Client: The target is a phage head-tail adaptor from Streptomyces, and the sequence shown may be one domain of it: MLLLPTDDVTILTRPEATRDRQNNRVVDWSDAERTTYRARVQFLSSTETEQQGDQVITDLEVFLPPEAVVTAVDQAEVDGVTYRVHGKPQVQRGAGPIAQLDHMRIVLREVTG

Client: The binder is an antibody Fv, numbered sequentially along each chain: VH: EVQLQESGPSLVKPSQTLSLTCSVTGDSITENHWSWIRKFPGNKLEYMGYIDYDGDAYYHPSLKSRISITRDTSKNQHYLQLSSVTTEDTATYYCANEDLAYWGEGTLVTVSA VL: DIVLTQSPATLSVTPGDSVSLSCRASQSVYGRLHWYQQKSHESPRLLIKYISRLHSGIPSRFSGSGSGTDFTLSINSVETEDFGMYFCQQSASDNDTFGGGTKLEIK

Modelled complex:
Amino acid sequence: MLLLPTDDVTILTRPEATRDRQNNRVVDWSDAERTTYRARVQFLSSTETEQQGDQVITDLEVFLPPEAVVTAVDQAEVDGVTYRVHGKPQVQRGAGPIAQLDHMRIVLREVTG
Amino acid sequence: EVQLQESGPSLVKPSQTLSLTCSVTGDSITENHWSWIRKFPGNKLEYMGYIDYDGDAYYHPSLKSRISITRDTSKNQHYLQLSSVTTEDTATYYCANEDLAYWGEGTLVTVSA
Amino acid sequence: DIVLTQSPATLSVTPGDSVSLSCRASQSVYGRLHWYQQKSHESPRLLIKYISRLHSGIPSRFSGSGSGTDFTLSINSVETEDFGMYFCQQSASDNDTFGGGTKLEIK
Repeated sequence: MLLLPTDDVTILTRPEATRDRQNNRVVDWSDAERTTYRARVQFLSSTETEQQGDQVITDLEVFLPPEAVVTAVDQAEVDGVTYRVHGKPQVQRGAGPIAQLDHMRIVLREVTG
Repeated sequence: EVQLQESGPSLVKPSQTLSLTCSVTGDSITENHWSWIRKFPGNKLEYMGYIDYDGDAYYHPSLKSRISITRDTSKNQHYLQLSSVTTEDTATYYCANEDLAYWGEGTLVTVSA
Repeated sequence: DIVLTQSPATLSVTPGDSVSLSCRASQSVYGRLHWYQQKSHESPRLLIKYISRLHSGIPSRFSGSGSGTDFTLSINSVETEDFGMYFCQQSASDNDTFGGGTKLEIK
């Protein structure tokens, strides 16, 4: 499948932790290094949504260039909305003789209050 | 300082369930993603799976039918269960953080009649 | 799974020698290739992330290079504390894998 990147996705690299007054590690995301990629974003339909009157979990499936640097502890911004990476980022291989269309696949989960 | 410590029985009989605990100090387990790795006799390392921020677990396909990774956030611990063990499951078991930069000391589990 | 093949299986050297350890991946890992040291009775120790990025606290005699599927860990002037096992690891696919290891031993 050919990917047609139509969106900007900014990866926020998790900054190094500092320590609070109780010597616990604390992360200040305002210090995050930001890297923007042209990407394809799709809404991920979830048949596993929790139905107990709790939050509805909305996930995005995002296809980045295969060399994109993103880890499971990073965050991302899409259209001004901040998401956390859900699960492990993984390189997916393109099919057929144009396998040069490999991509980095991530799942993003919006945290709602 | 983030530290990880594995604990559990060192001897398990074939067909039983192997159960291990990873105790984490210096960080909250809900702020990271945590992995289990084992090392077989002969120095072969195998990534077994992980538990993410949300408590969702992901497993190597070869283990999927008999592995469970869970957590207790109030104790800051995560757990490995491996059912139906055989002597081929004899290994040193490690827990580690997301990027495998911090490892526990490891615990040798021997599966023997 | 992506297979990582390390060579040689054993490398016998005298302290002060410079050495190179090879790791070959069955597919491109897009730079997601990492190196670990493990001495007897110790946990693995991260040396290098992303081909060549030296981990904090690791001596500068360690370096990494490579691209695509072929990677090298180099140790300039081996010290007695460097003897042990060395593993490469990839994180490009959803299932991380490790190489079979190279044992660095005194000759």

Consultant: Everything said here about structure or binding is a computed prediction; none of it has been measured in a laboratory.

Client: The first round pairs H:Y50->H in CDR-H2 with L:A92->L in CDR-L3. How does it fare?

Consultant: The modelled interaction is essentially unchanged, so the starting design remains the incumbent. H:Y50 hydrogen-bonds to the backbone of target K88 and rests against that residue; histidine keeps only the packing. L:A92 pairs backbone to backbone with target V91, and leucine preserves that pairing while adding side-chain contact with V91. Perhaps the small loss and small gain offset each other, but the pair can't show that.

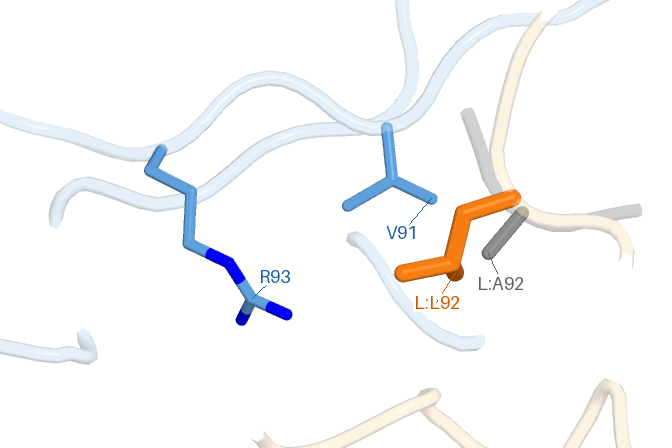
Close-up of L:A92->L, with the old side chain gray, the new one orange, and target residues V91 and R93 blue. Here and below, any dashes link polar atoms that lie close in one sampled model; a bond that most other predictions lack is treated as absent in the text.

Client: Next, on the same incumbent, come H:E31->L in CDR-H1 and L:D94->P in CDR-L3.

Consultant: Again there is no real change, and the incumbent stays. H:E31 reaches target R14 through its own backbone, and leucine keeps that hydrogen bond. That probably explains why losing the acidic side chain costs little. At L:94, proline still packs on target Q90, as aspartate does.

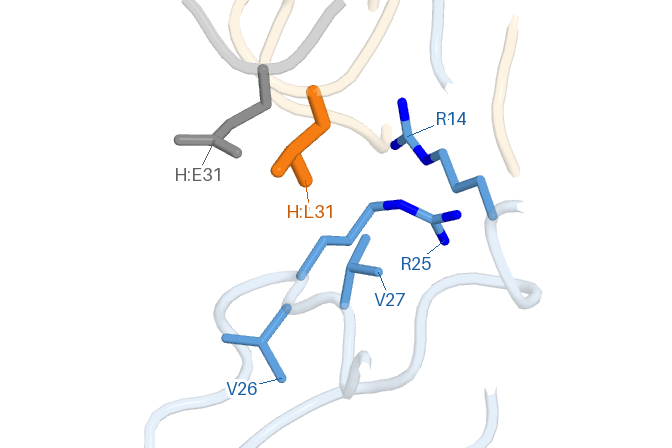
Close-up of H:E31->L, with target residues R14, R25, V26 and V27.

Client: The next round combines L:V29->L in CDR-L1 with L:D94->Q in CDR-L3.

Consultant: The modelled interaction gets stronger, and both mutations join the incumbent. L:Q94 keeps the packing on target Q90 and adds a hydrogen bond to it. Glutamine is a plausible partner for another glutamine, since both carry polar, uncharged amides. L:29 has no steady target contact before or after, so the contacts point towards L:94, though the round doesn't separate the two.

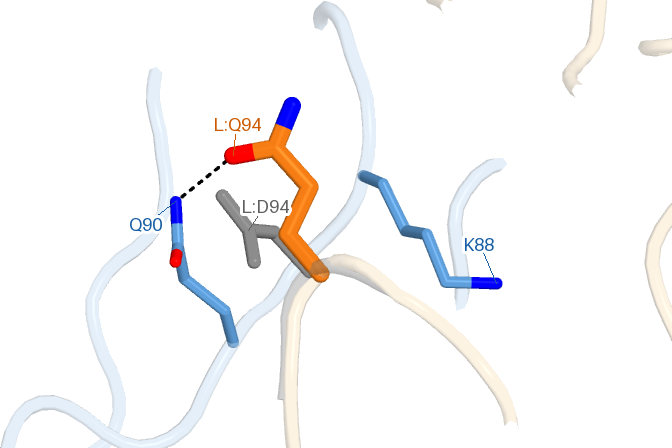
Close-up of L:D94->Q, with target residues K88 and Q90.

Client: Now H:H33->Q in CDR-H1 and L:R32->K in CDR-L1.

Consultant: This round also strengthens the modelled interaction, and the incumbent takes on both. H:H33 packs on target A72 and hydrogen-bonds to its backbone; glutamine keeps just the packing. L:K32 retains arginine's hydrogen bonds to the backbones of target P66 and A68 and its packing on M104, and now also touches V91. Lysine's long side chain can offer both a charged end and a greasy stem, which may suit this mixed patch. Credit still belongs to the pair.

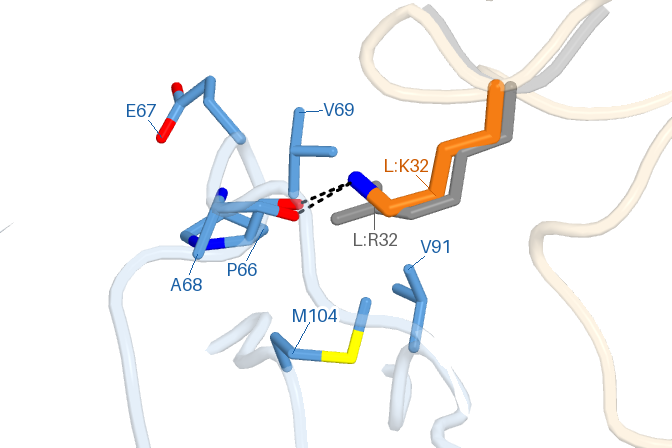
Close-up of L:R32->K, with target residues P66, E67, A68, V69, V91 and M104.

Client: What about H:N32->Q in CDR-H1 with L:Y30->M in CDR-L1?

Consultant: The modelled interaction becomes much weaker, and the incumbent is kept. Before the change, H:N32 makes only slight contact with target R14 and V73. L:Y30 does far more, packing on P66, E67, V91 and D102 and hydrogen-bonding to D102. With the two mutations, the model can't place the complex reliably, so there are no new contacts to interpret. Methionine lacks tyrosine's ring and hydroxyl, a likely contributor, but H:Q32 can't be cleared of blame.

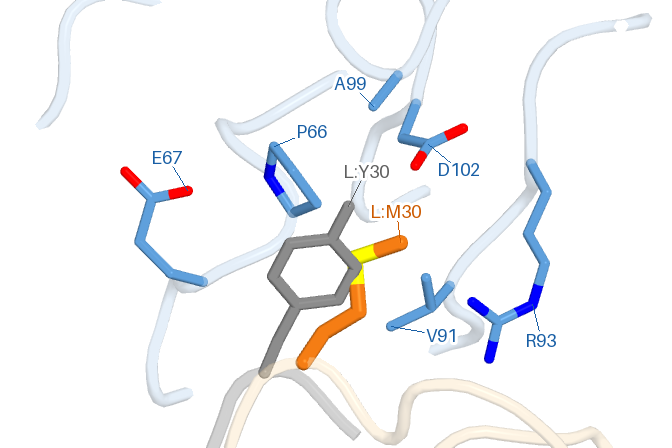
Close-up of L:Y30->M, with target residues P66, E67, V91, R93, A99 and D102.

Client: Then H:Y53->R in CDR-H2 and H:E98->L in CDR-H3.

Consultant: The interaction is predicted to be stronger, and both mutations are carried forward. H:Y53 hydrogen-bonds to the backbone of target V73 and packs on V73 and R84. Arginine instead hydrogen-bonds to the backbones of A72 and V85, while still lying along R84 despite the like charge. H:E98 gives up its contacts with A72 and V73, and leucine makes no steady ones. Its neighbours fill in: H:D99 meets T71 and V73, and H:L100 meets R14. The extra backbone hydrogen bonding may outweigh the charge clash, but H:L98 could matter too.

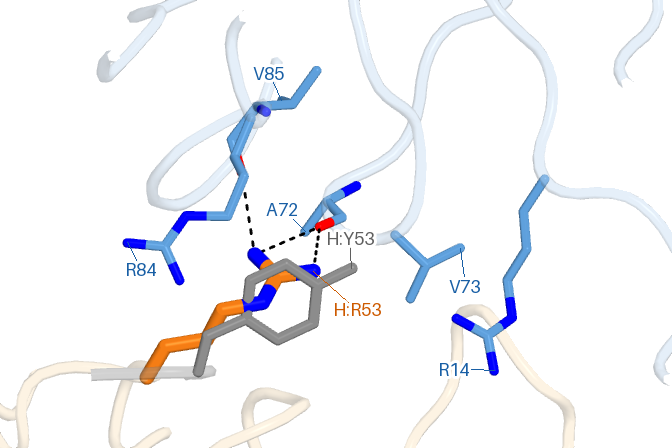
Close-up of H:Y53->R, with target residues R14, A72, V73, R84 and V85.

Client: The next round brings in two aromatics, H:Q33->Y in CDR-H1 and L:K32->W in CDR-L1.

Consultant: The modelled interaction gets much weaker, so neither is kept. H:Y33 packs on target V73 as well as A72. L:W32 packs on A68, V69, V70 and M104, but loses lysine's hydrogen bond to the A68 backbone and its contact with V91. Elsewhere, H:D99 leaves V73, while L:S93 and L:Q94 both let go of K88. The added bulk may push neighbouring loops out of place, though which aromatic is responsible remains open.

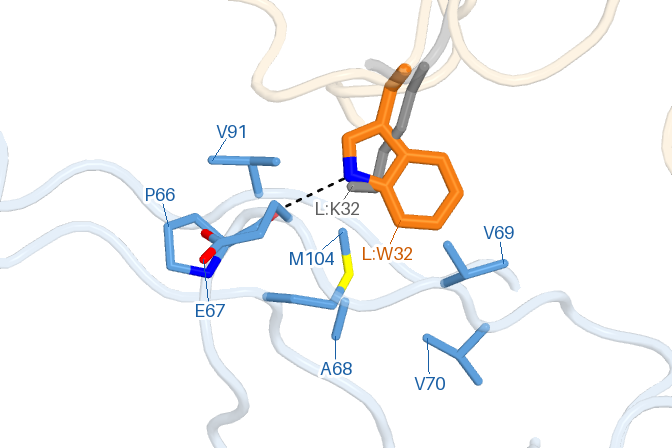
Close-up of L:K32->W, with target residues P66, E67, A68, V69, V70, V91 and M104.

Client: And H:D99->N in CDR-H3 with L:S91->T in CDR-L3? Both look like modest changes.

Consultant: The prediction is much weaker binding, and the incumbent stands. H:D99 packs on target T71 and V73; asparagine holds neither. L:S91 gives a backbone hydrogen bond to K88 that is missing with threonine. H:L100 also loses R14 and V73. Asparagine is close to aspartate in size but has no negative charge, so charge may matter at H:99. The contacts don't settle how much each mutation contributes.

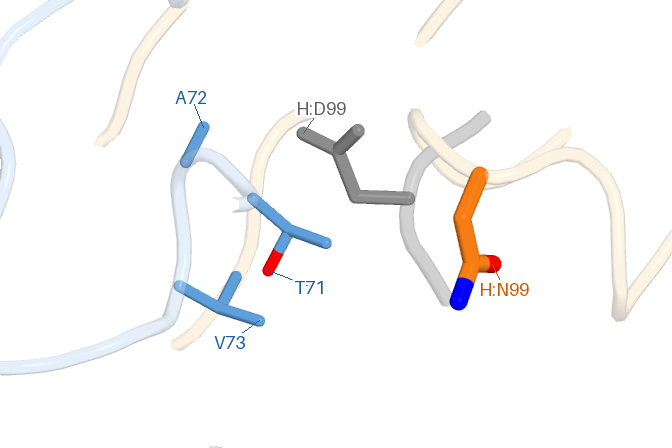
Close-up of H:D99->N, with target residues T71, A72 and V73.

Client: Two neighbours in CDR-L3 change next: L:A92->L and L:S93->N.

Consultant: The result is about level with the incumbent, which remains in place. L:L92 keeps the backbone pairing with target V91 and adds packing on it. L:S93 gives up its backbone hydrogen bond to K88, with asparagine only grazing K88, Q90 and V91. The extra apolar contact may compensate for the lost hydrogen bond, but the pair leaves that untested.

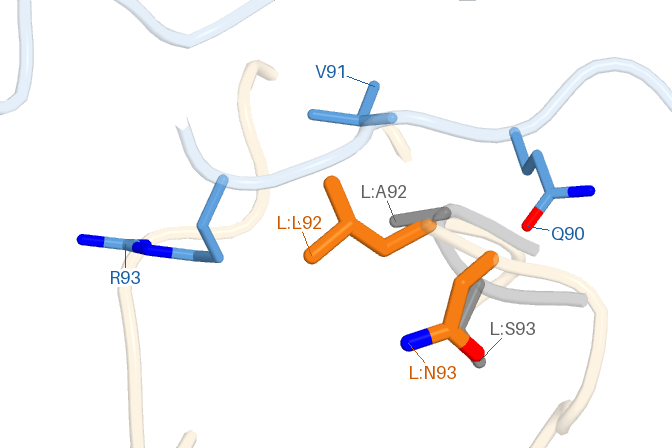
Close-up of L:A92->L and L:S93->N, with target residues Q90, V91 and R93.

Client: How about H:D54->S in CDR-H2 with L:Y50->I in CDR-L2?

Consultant: The modelled interaction holds steady, and the incumbent is unchanged. H:D54 forms a salt bridge with target R109; serine replaces it with a hydrogen bond to the same arginine. L:I50 packs on V69 just as tyrosine does, which suggests that an apolar surface is enough there.

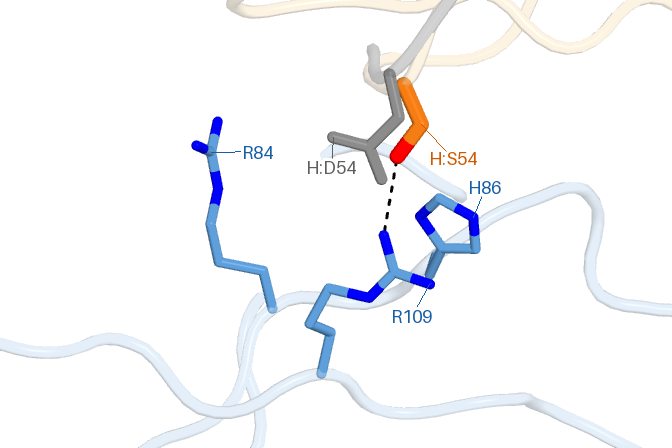
Close-up of H:D54->S, with target residues R84, H86 and R109.

Client: The same heavy-chain position changes again in H:D54->T, now with L:Q27->E in CDR-L1.

Consultant: Once more the two designs are nearly equal, and the incumbent stays. H:T54 only brushes target H86 and R109, so the salt bridge is gone. L:E27 turns glutamine's hydrogen bond to R93 into a salt bridge, as expected from its negative charge, yet no overall gain appears.

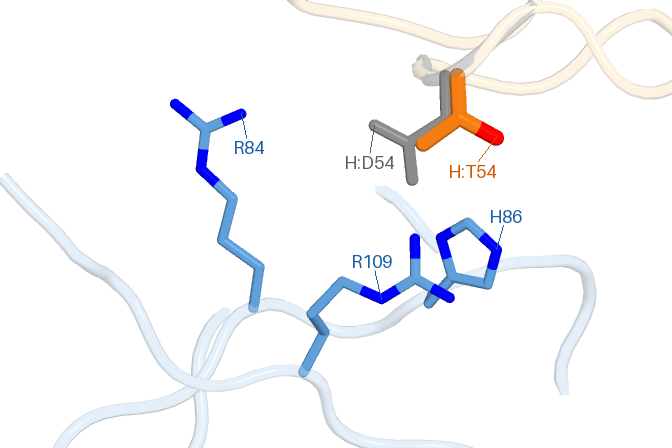
Close-up of H:D54->T, with target residues R84, H86 and R109.

Client: Next are H:D52->L in CDR-H2 and L:K32->F in CDR-L1.

Consultant: There is no meaningful shift, so the incumbent is retained. H:L52 packs on target H86, as aspartate does, and also on G87. L:F32 loses lysine's hydrogen bonds to the backbones of P66 and A68, but spreads over E67, A68, V69, V91 and M104. Apolar packing may make up for the lost polar contacts, and phenylalanine is smaller than the tryptophan tried earlier.

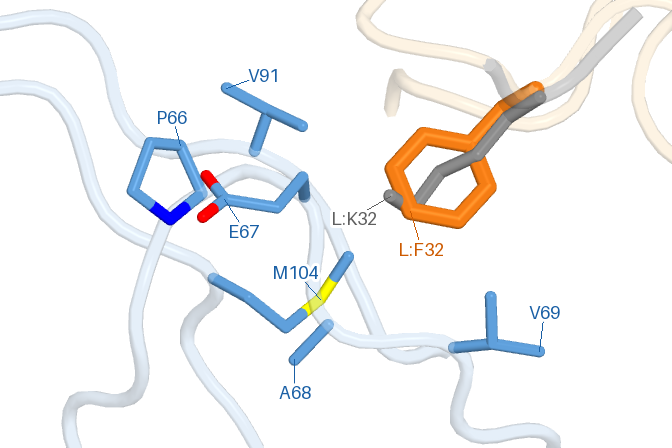
Close-up of L:K32->F, with target residues P66, E67, A68, V69, V91 and M104.

Client: And H:L100->K in CDR-H3 with L:Y30->I in CDR-L1?

Consultant: Much weaker, according to the model, and the incumbent survives. H:L100 packs on target R14 and V73; lysine keeps V73 but not R14, plausibly because the two positive charges repel. L:I30 still packs on P66 and E67 and gains R93, but loses V91 and every contact with D102, including the hydrogen bond. New heavy-chain contacts with R14 don't rescue the design. Either mutation, or both, could be at fault.

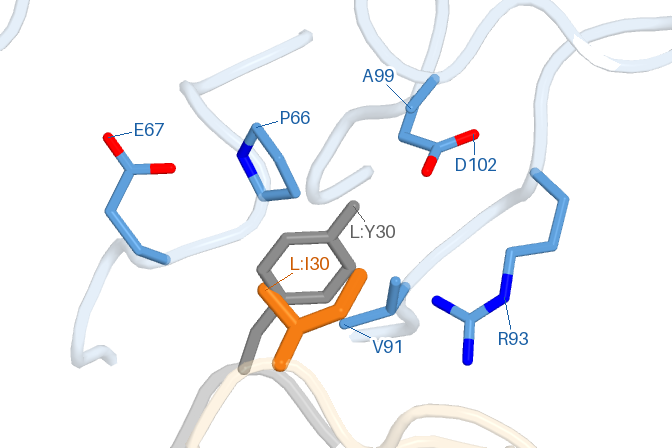
Close-up of L:Y30->I, with target residues P66, E67, V91, R93, A99 and D102.

Client: What does H:D54->A do alongside L:S28->P in CDR-L1?

Consultant: Very little: the modelled strength is about the same, and the incumbent stays. Alanine merely skims target H86 and R109, without the salt bridge. L:P28 keeps the backbone hydrogen bond to R93. With serine, threonine and alanine all level at H:54, the salt bridge to R109 seems to add little here.

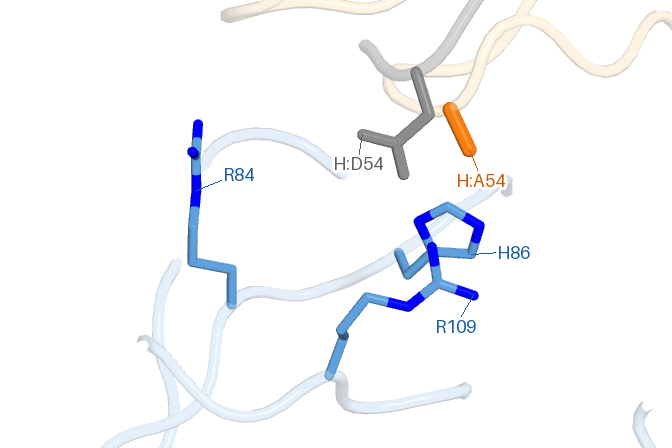
Close-up of H:D54->A, with target residues R84, H86 and R109.

Client: Then H:Y50->F in CDR-H2 with H:N97->Y in CDR-H3.

Consultant: The modelled interaction gets weaker, and the incumbent is kept. H:F50 still packs on target K88 and adds G87. H:N97 barely meets V73, and tyrosine barely meets R25. The visible damage is nearby: H:R53 loses its hydrogen bonds to the backbones of A72 and V85, and H:D99 leaves V73. The contacts don't reveal which mutation causes this.

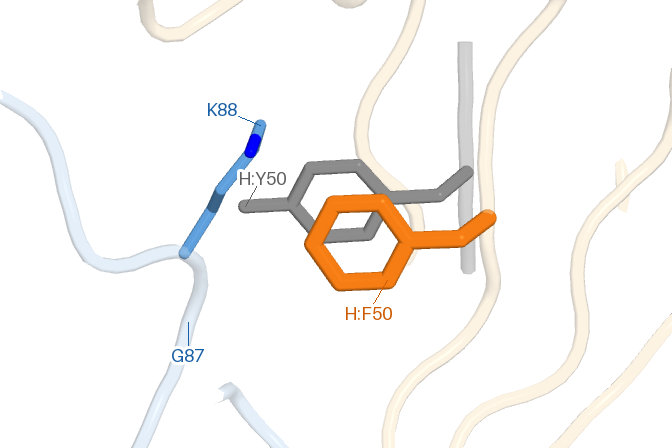
Close-up of H:Y50->F, with target residues G87 and K88.

Client: Which design is the overall best, and how does it compare with the start?

Consultant: It is the incumbent from the H:Y53->R + H:E98->L round, which also carries L:V29->L, L:D94->Q, H:H33->Q and L:R32->K. Its modelled interaction is far stronger than the starting design's: VH: EVQLQESGPSLVKPSQTLSLTCSVTGDSITENQWSWIRKFPGNKLEYMGYIDRDGDAYYHPSLKSRISITRDTSKNQHYLQLSSVTTEDTATYYCANLDLAYWGEGTLVTVSA VL: DIVLTQSPATLSVTPGDSVSLSCRASQSLYGKLHWYQQKSHESPRLLIKYISRLHSGIPSRFSGSGSGTDFTLSINSVETEDFGMYFCQQSASQNDTFGGGTKLEIK

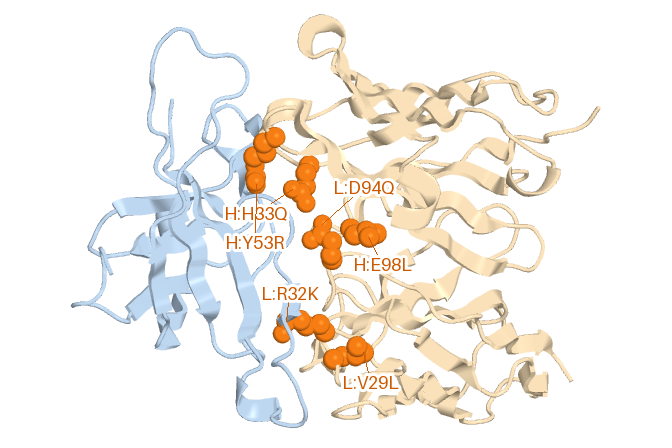
The whole final complex, with the target pale blue, the binder pale orange, and side chains that differ from the start shown as orange spheres.

Client: So what does this target want from a binder?

Consultant: The predictions favor tyrosine at L:30, against target P66, E67, V91 and D102. Both replacements there coincide with large losses, although each has a partner mutation. At L:32 they favor lysine, with phenylalanine tolerated and tryptophan best avoided. Glutamine suits L:94, facing Q90.

On the heavy chain, they favor arginine at H:53, reaching the backbones of A72 and V85, in combination with leucine at H:98. Aspartate at H:99 and an apolar residue at H:100 look worth keeping, as does serine at L:91, whose backbone meets K88. The evidence for these three comes from paired mutations, so it is suggestive rather than firm. H:Y50 is also safest left alone: histidine is neutral in the starting design, while phenylalanine appears in a weaker pair.

There is more freedom at H:54, where losing the salt bridge costs little, and at L:92, where alanine and leucine perform alike. The main things to avoid are extra positive charge beside R14, oversized aromatics at L:32, and mutations that disturb the CDR-H3 contacts with T71 and V73.